Researcher: The target is the PTS system mannitol-specific IIA component/ascorbate-specific IIA component from Hafnia alvei.

Target sequence: MSGLISFFPENAFHVVDSVDDWRHAIDIVTAPLTASHRIEARYCTAIKTATQELGPYYVLGAGVAMPHARPEEGVIDTALSMVLVRGGVDFGTGTEKVTILICLAAKDADSHIYAIQALCEILSDGEVINEINNACDALALQEIIKRY

Starting binder: NLEERVEILERMPRPFSRFASDNPEVRRLLRKYRRVIRRFRRVLRRRGRRGRRSTEEEEEELEELIQELIEIVVEFFYIFFVKPQ

Backbone model:
């Protein structure tokens, strides 16, 4: 089995109605990677720190964000996690709220390059974005990603 | 559908533009990105003319330009998350 789905560990897809703020959204999307031992807890902290210091530059538009930090900041093994937040998340960008978060934990430069390229190909497709936003539950999200 | 894709892609490097004043590499990538977007839109304008036989070649050119845009987005993330500080 090749493709993006192989990067998602057990229980890495979630759908929630709302979150308290963007920090809560980061907690939710990183938790499956911590639980599956793909990241250390400090990776979540590193993402939040980078967001505060550099701004939320991983907010890509079209309601999509790809939270991530550097490999040396707590990545154990390359992995992805996805959460759909129906009510949207305000990252303070002045643009539309984020509904789709995909946390990227890339162990090295090659994994990082591959993952970003693959995600950008998918997330630049408005039909795919719409399909994800209309997903009923975590299984529906998983089935969408399996096609890629 | 390709027009919608480029509209989404055009927005992807916007968060990096805040670093352009202090980072020459970011400025260069932004200029390159804008040039590729302009090429894409020129091909779309030609394609919009009715009855042209070069539609398959234009579709291939548009797909290549989309791939180029994605590669540049990868370069933006490389600067901030992979390249040594």
């Amino acid at each position: 089995m090749s493709g993006l789905i192989s990067f998602f560990p057990e229980n890495a897809f979630h759908v929630v109605d709302s979150v308290d703020d963007w920090r809560h959204a980061i907690d939710i999307v990183t938790a499956p990677l911590t639980a599956s031992h793909r990241i250390e807890a400090r990776y979540c902290t590193a993402i939040k720190t980078a967001t505060q210091e550099l701004g939320p530059y991983y907010v890509l538009g079209a309601g999509v964000a790809m939270p991530h930090a550097r490999p040396e900041e707590g990545v154990i093994d390359t992995a992805l996690s996805m959460v759909l937040v129906r009510g949207g998340v305000d990252f303070g960008t002045g643009t539309e709220k984020v509904t789709i978060l995909i946390c990227l934990a890339a162990k090295d430069a090659d994994s990082h390059i591959y993952a970003i390229q693959a995600l950008c190909e998918i997330l630049s497709d408005g039909e795919v974005i719409n399909e994800i936003n209309n997903a009923c539950d975590a299984l529906a999200l998983q089935e969408i990603i399996k096609r890629y | 559908n390709l027009e919608e894709r480029v509209e989404i892609l055009e927005r992807m490097p916007r968060p990096f533009s805040r670093f352009a004043s202090d980072n020459p590499e970011v400025r260069r990538l932004l200029r390159k990105y804008r040039r590729v977007i302009r090429r894409f839109r020129r091909v779309l304008r030609r394609r919009g003319r009715r009855g042209r036989r070069s539609t398959e070649e234009e579709e291939e050119e548009l797909e290549e330009l989309i791939q180029e845009l994605i590669e540049i987005v990868v370069e933006f993330f490389y600067i901030f998350f992979v390249k040594p500080q």

Modeller: All structures and binding changes here are computed, and none has been confirmed by measurement.

Researcher: The first mutant combines Phe16Met, Tyr78Leu, Phe80Tyr and Phe81His. On the target, Phe81 rests against Tyr57, His68 and Ala69, Phe80's backbone hydrogen-bonds to Arg70, Tyr78 grazes Ile113, and Phe16 has no steady partner. Is this a downgrade?

Modeller: Yes, a large predicted downgrade, with no reliable binding mode. Losing aromatic packing may matter, but the four replacements cannot be separated.

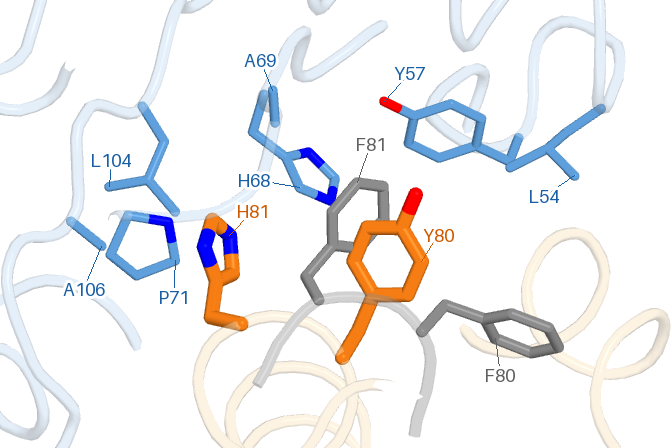
Phe81His and Phe80Tyr near target Tyr57, His68 and Ala69, with old side chains gray, new ones orange and target residues blue. Dashes in these pictures mark polar contacts in a single prediction; the text counts only contacts that most of the models share.

Researcher: Loop residue Pro15 lies against the target's Tyr57. Is Pro15Gly a weaker or stronger partner?

Modeller: Stronger, the predictions suggest, so it becomes the parent. Glycine hardly reaches Tyr57, but binder Phe77 now does, while Phe81 leaves the target's His68. A more flexible loop may let the helices settle differently.

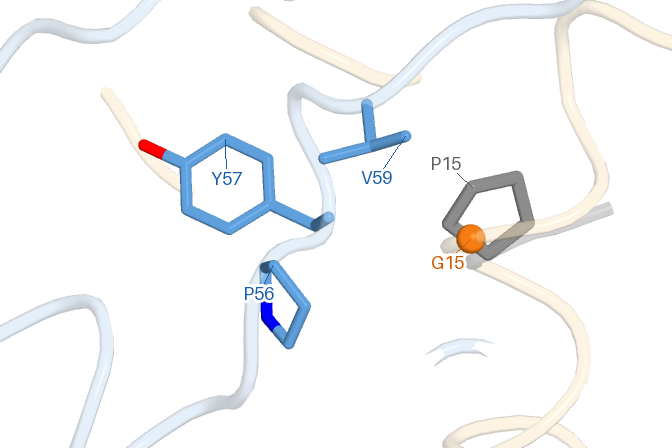
Pro15Gly beside target Pro56, Tyr57 and Val59.

Researcher: Phe81, in helix 4, now sits among the target's Pro71, Ala106, Asp108, Ala109 and His112. What does Phe81Tyr do to binding?

Modeller: Predicted strength increases, and Tyr81 is kept. The ring holds its contacts and adds hydrogen bonds to the backbone of Ala106 and Asp108. The hydroxyl probably satisfies polar groups that phenylalanine cannot.

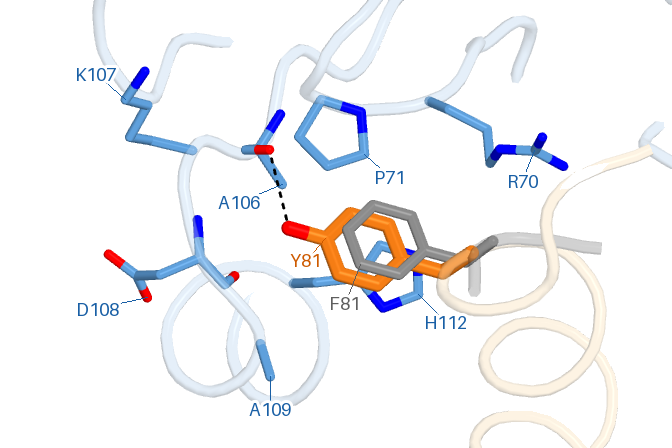
Phe81Tyr among target Pro71, Ala106, Asp108, Ala109 and His112.

Researcher: Lys83, in the tail, only brushes the target's Arg70. Should Lys83Gly count as a downgrade?

Modeller: Yes, a large one in the predictions. Glycine still brushes Arg70. Binder Arg11 gains the target's Gly61, Ala62 and Glu96, while binder Met12 and Phe16 lose Cys120 and Tyr57 respectively. These shifts don't clearly explain the drop.

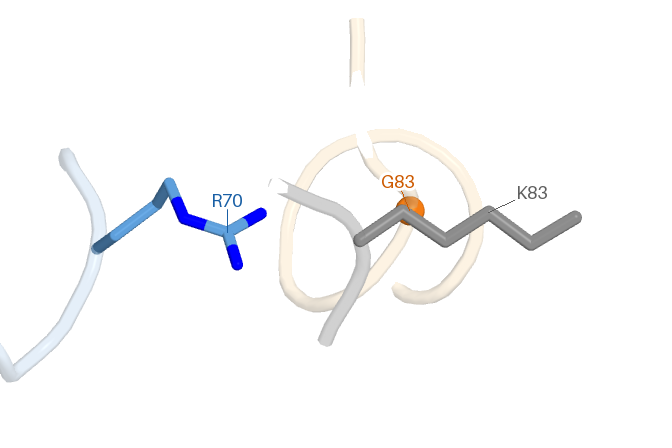
Lys83Gly beside target Arg70.

Researcher: Val6 has no lasting contact, while Phe77 in helix 4 nestles among the target's Tyr58, Leu60, Met66, His68 and Ile116. Is Val6Ala with Phe77Leu weaker or stronger?

Modeller: Much weaker, as modelled. Leucine retains only His68 and Ile116, and binder Met12 and Val73 lose the target's Leu123 and Cys120 respectively. Looser packing is plausible, though Ala6, still without contacts, could contribute.

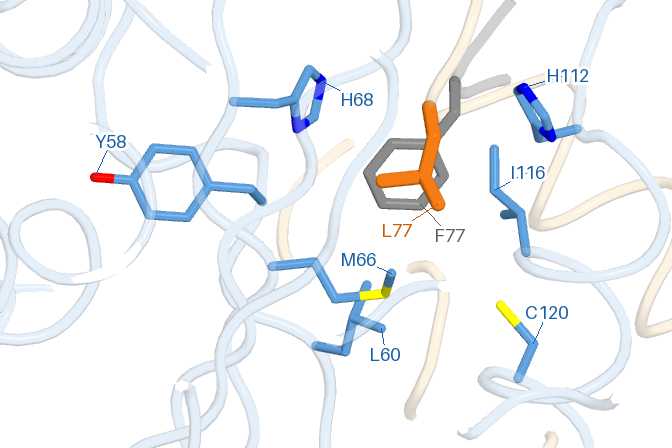
Phe77Leu among target Tyr58, Leu60, Met66, His68 and Ile116.

Researcher: How does Phe77Tyr, in that same pocket, affect binding?

Modeller: Predicted strength falls sharply, and no dependable pose emerges. This largely hydrophobic pocket probably lacks room or a partner for the hydroxyl.

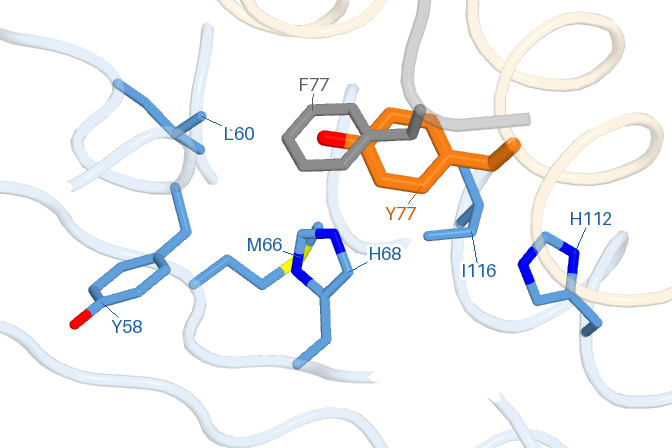
Phe77Tyr among target Tyr58, Leu60, Met66, His68 and Ile116.

Researcher: Arg5 in helix 1 lies on the target's Ser124, hydrogen-bonding to it and to Glu121's backbone. Gln67 skims the target's Gln117 and Glu121. Is Arg5His with Gln67Ser a step down?

Modeller: Yes, a steep predicted one, with no convincing placement. Histidine may be too short for arginine's bonds, but serine's share is unknown.

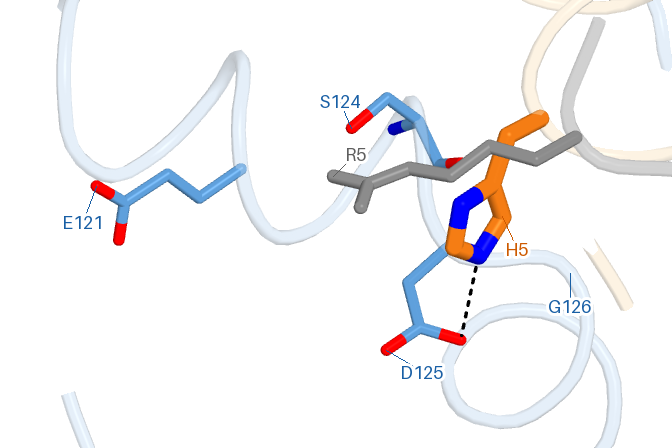
Arg5His near target Glu121 and Ser124.

Researcher: Next come Arg5Lys, Glu10Arg, Gln67Arg and Lys83Glu. Arg5 and Gln67 sit as before, Glu10 has no steady partner, and Lys83 grazes the target's Arg70. Weaker or stronger?

Modeller: Stronger, by prediction, and all four enter the parent. Lys5 touches Ser124 without the hydrogen bonds, the new arginines make no lasting contact, and Glu83 still grazes Arg70. Binder Met12 and Phe16 trade earlier contacts for the target's Leu60, and Met12 bonds backbone to backbone with its Gly61. That repositioning may help, but no single replacement earns the credit.

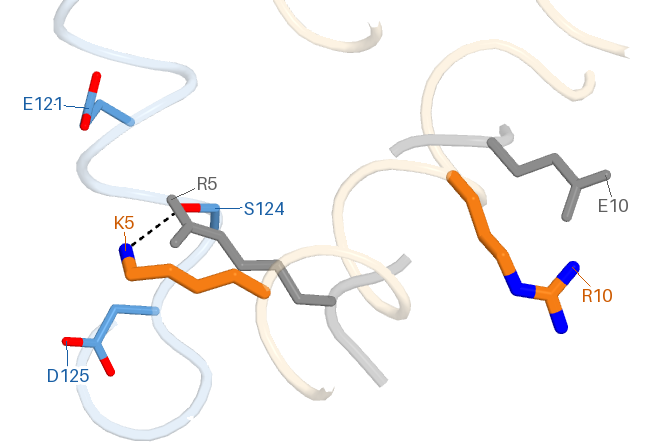
Arg5Lys and Glu10Arg, with target Glu121, Ser124 and Asp125.

Researcher: Phe19 in helix 2 covers the target's Gly55 and Tyr57, and Phe76 also meets Tyr57. What is the effect of Phe19Tyr with Phe76Gly?

Modeller: Computed binding decreases. Tyr19 moves to the target's Leu54, Gly76 has no steady contact, and binder Lys5, Met12 and Phe16 each lose an interaction. Uncovering Tyr57 is a likely cost, and glycine may also loosen helix 4.

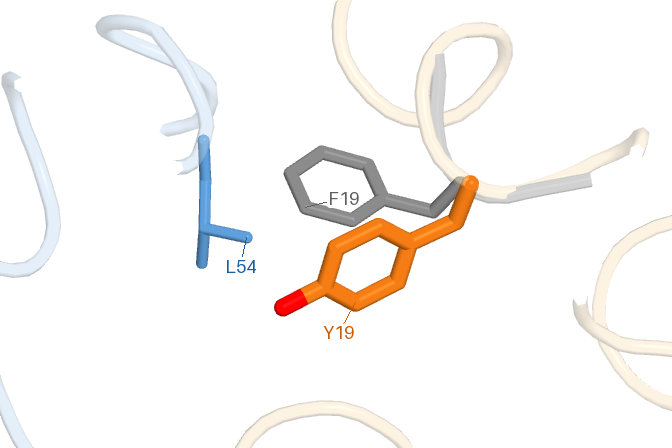
Phe19Tyr near target Leu54, with the old binder laid onto the new pose.

Researcher: Phe80 leans on the target's Tyr57, and Glu83 brushes its Arg70. Is Phe80Gly with Glu83Thr a downgrade?

Modeller: Yes, a major predicted downgrade. Both new residues merely graze Arg70, and binder Met12, Phe16 and Phe19 lose the target's Gly61, Leu60 and Gly55 respectively. Removing the ring from Tyr57 may unsettle this region, though threonine's role is unresolved.

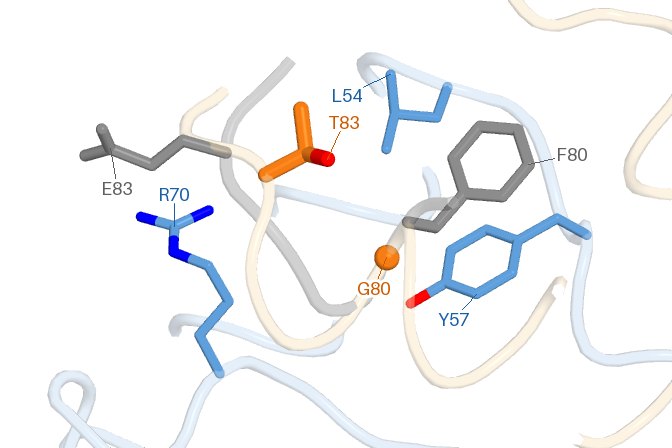
Phe80Gly and Glu83Thr near target Leu54, Tyr57 and Arg70.

Researcher: Ile70 in helix 4 fits against the target's Gln117, Cys120 and Glu121. Is Ile70Arg weaker or stronger?

Modeller: Far weaker, the modelling indicates. Arginine keeps Glu121 and hydrogen-bonds to the target's Ser124, but abandons Gln117 and Cys120, while binder Lys5 loses Ser124. An exposed hydrogen bond apparently cannot replace snug nonpolar packing.

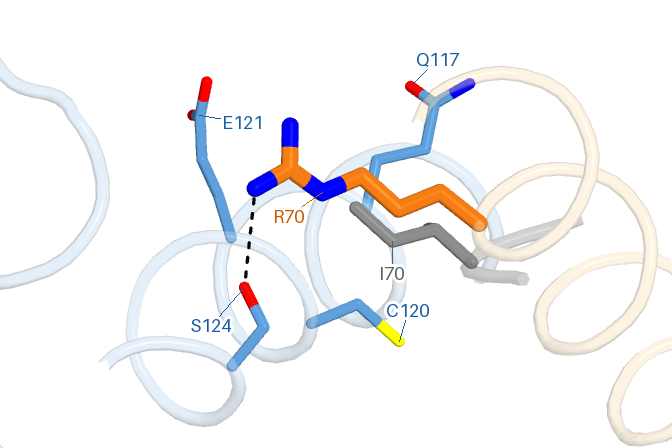
Ile70Arg near target Gln117, Cys120, Glu121 and Ser124.

Researcher: Consider Arg14Tyr, Ile70Leu, Phe76Tyr and Phe77Leu. Arg14 has no steady contact, Ile70 sits as before, Phe76 meets the target's Tyr57, and Phe77 fills its pocket. What happens to binding?

Modeller: Predicted strength drops greatly, with no trustworthy pose. Reshaping three helix 4 contacts at once may spoil the fit, but none can be singled out.

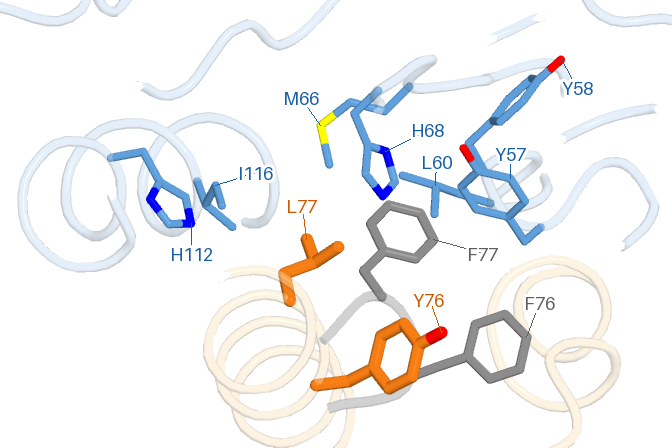
Phe77Leu and Phe76Tyr near target Tyr57, Leu60, His68 and Ile116.

Researcher: Tyr81 hydrogen-bonds to the target's backbone at Ala106 and Asp108. Is the reversal, Tyr81Phe, a downgrade?

Modeller: Yes, a predicted downgrade. The ring stays in its site but loses both bonds and the target's Ala109, and contacts shift elsewhere. This supports the hydroxyl's value here.

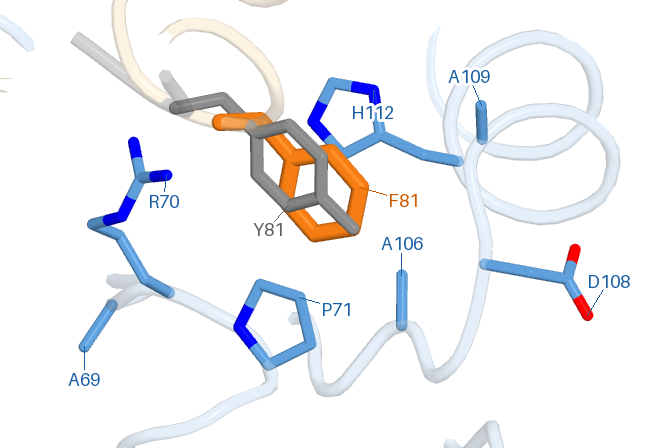
Tyr81Phe among target Pro71, Ala106, Asp108 and His112.

Researcher: Arg11 in helix 1 forms a salt bridge with the target's Glu96 and a backbone hydrogen bond with its Gly61. Is Arg11Met weaker or stronger?

Modeller: Apparently neither, in the predictions, so the parent stays. Methionine keeps the backbone bond and lies against Gly61. The salt bridge may be worth little, or the new packing may offset its loss.

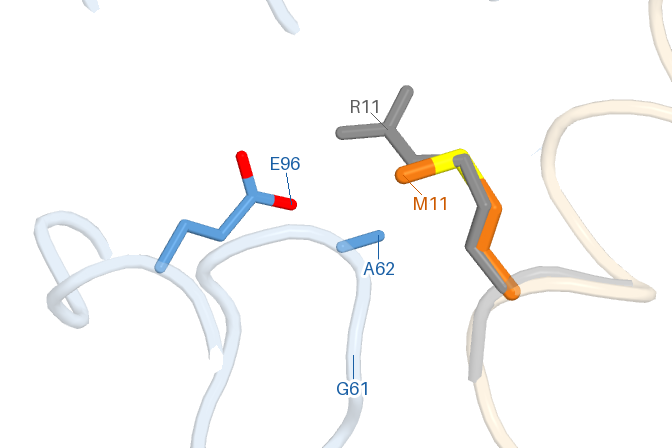
Arg11Met near target Gly61, Ala62 and Glu96.

Researcher: Now Leu9Ile, Val74Ser, Phe80Tyr and Glu83Gln. On the target, Leu9 touches Cys120 and Ser124; Val74 meets Ile113, Ile116 and Gln117; Phe80 meets Tyr57; and Glu83 skims Arg70. How does binding respond?

Modeller: Predicted strength falls steeply, and placement becomes uncertain. A polar serine facing two isoleucines is a reasonable suspect, though it isn't tested alone.

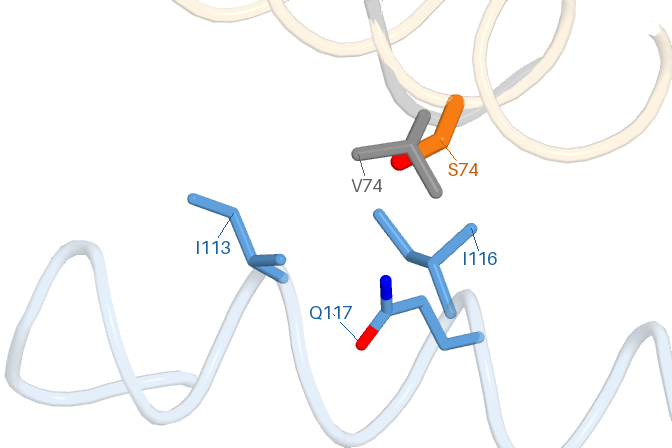
Val74Ser near target Ile113, Ile116 and Gln117, with the mutant laid onto the earlier design's pose.

Researcher: Phe77 still occupies the pocket around the target's Leu60, His68 and Ile116, and Glu83 grazes its Arg70. Is Phe77Leu with Glu83Gly a downgrade?

Modeller: No, a predicted upgrade, and both are carried forward. Leucine contacts all three pocket residues, and its backbone hydrogen-bonds to His68. Glycine still grazes Arg70. The smaller side chain may let the helix approach more closely. Yet Leu77 and Gly83 each appeared in much poorer mutants, so context seems to matter, and neither gets sole credit.

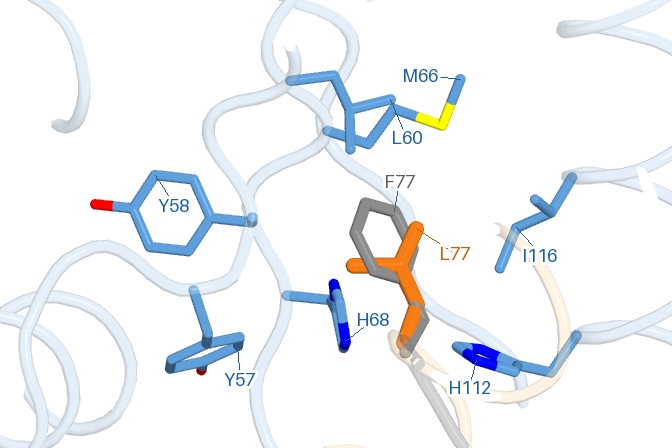
Phe77Leu among target Leu60, His68 and Ile116.

Researcher: Lys5 now touches and hydrogen-bonds to the target's Ser124. Is Lys5Arg weaker or stronger?

Modeller: Neither, as computed, so lysine remains. Arginine keeps those contacts and adds a bond to the backbone of the target's Glu121, without evident benefit. Either long, basic side chain seems adequate.

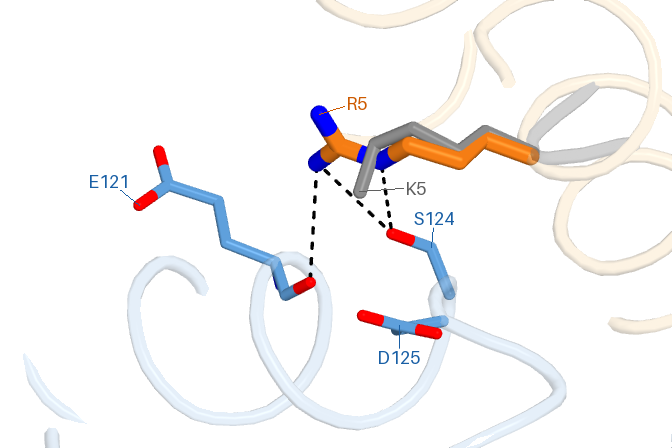
Lys5Arg near target Glu121 and Ser124.

Researcher: Take Glu4Lys, Leu9Val, Phe19Asn and Val82Ile. On the target, Glu4 brushes Ser124, Leu9 rests on it, Phe19 covers Gly55 and Tyr57, and Val82 skims Arg70. What is the impact?

Modeller: Predicted binding decreases greatly, with no reliable pose. Shrinking Leu9 and Phe19 may remove useful hydrophobic surface, but the individual effects are unknown.

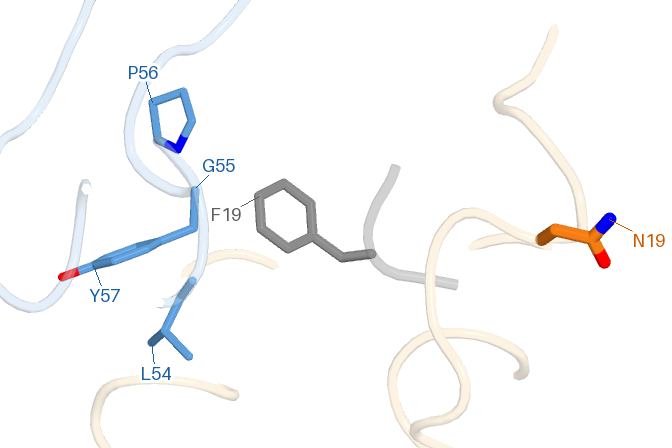
Phe19Asn near target Gly55 and Tyr57, with the mutant laid onto the earlier design's pose.

Researcher: Which design is best overall?

Modeller: The one carrying Arg5Lys, Glu10Arg, Pro15Gly, Gln67Arg, Phe77Leu, Phe81Tyr and Lys83Gly. It is predicted to bind far better than the start, with a confidently modelled interface.

Final sequence: NLEEKVEILRRMPRGFSRFASDNPEVRRLLRKYRRVIRRFRRVLRRRGRRGRRSTEEEEEELEELIRELIEIVVEFLYIFYVGPQ

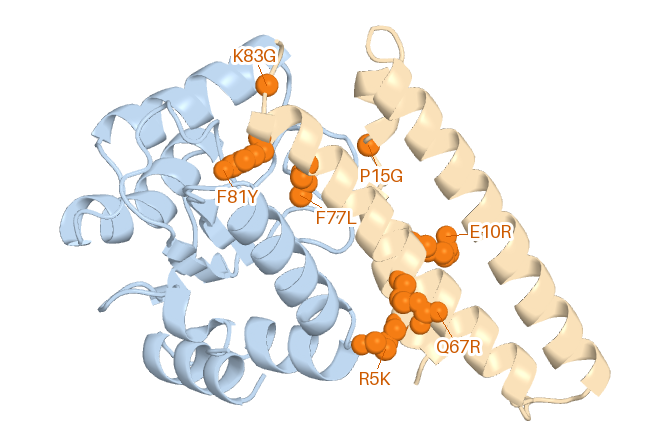
The final complex, with the target pale blue, the binder pale orange and side chains differing from the start as orange spheres.

Researcher: What does this target want from a binder?

Modeller: The predictions favor a nonpolar face on helix 4. Binder Ile70, Val73 and Val74 cover the target helix from Ile113 to Glu121, and leucine or phenylalanine at 77, depending on context, fills the pocket by Leu60, His68 and Ile116. Position 81 prefers tyrosine, which bonds to the target's backbone at Ala106 and Asp108.

Binder phenylalanines 19, 76 and 80 surround the target's Tyr57, and glycine is favored over proline at 15. In helix 1, lysine or arginine at 5 meets the target's Ser124, while the backbone at 11 and 12 pairs with its Gly61.

The predictions disfavor arginine at 70, tyrosine at 77 and, on less direct evidence, serine at 74 or removing the rings around Tyr57. Extra hydrogen bonds seem most useful when the packing is preserved.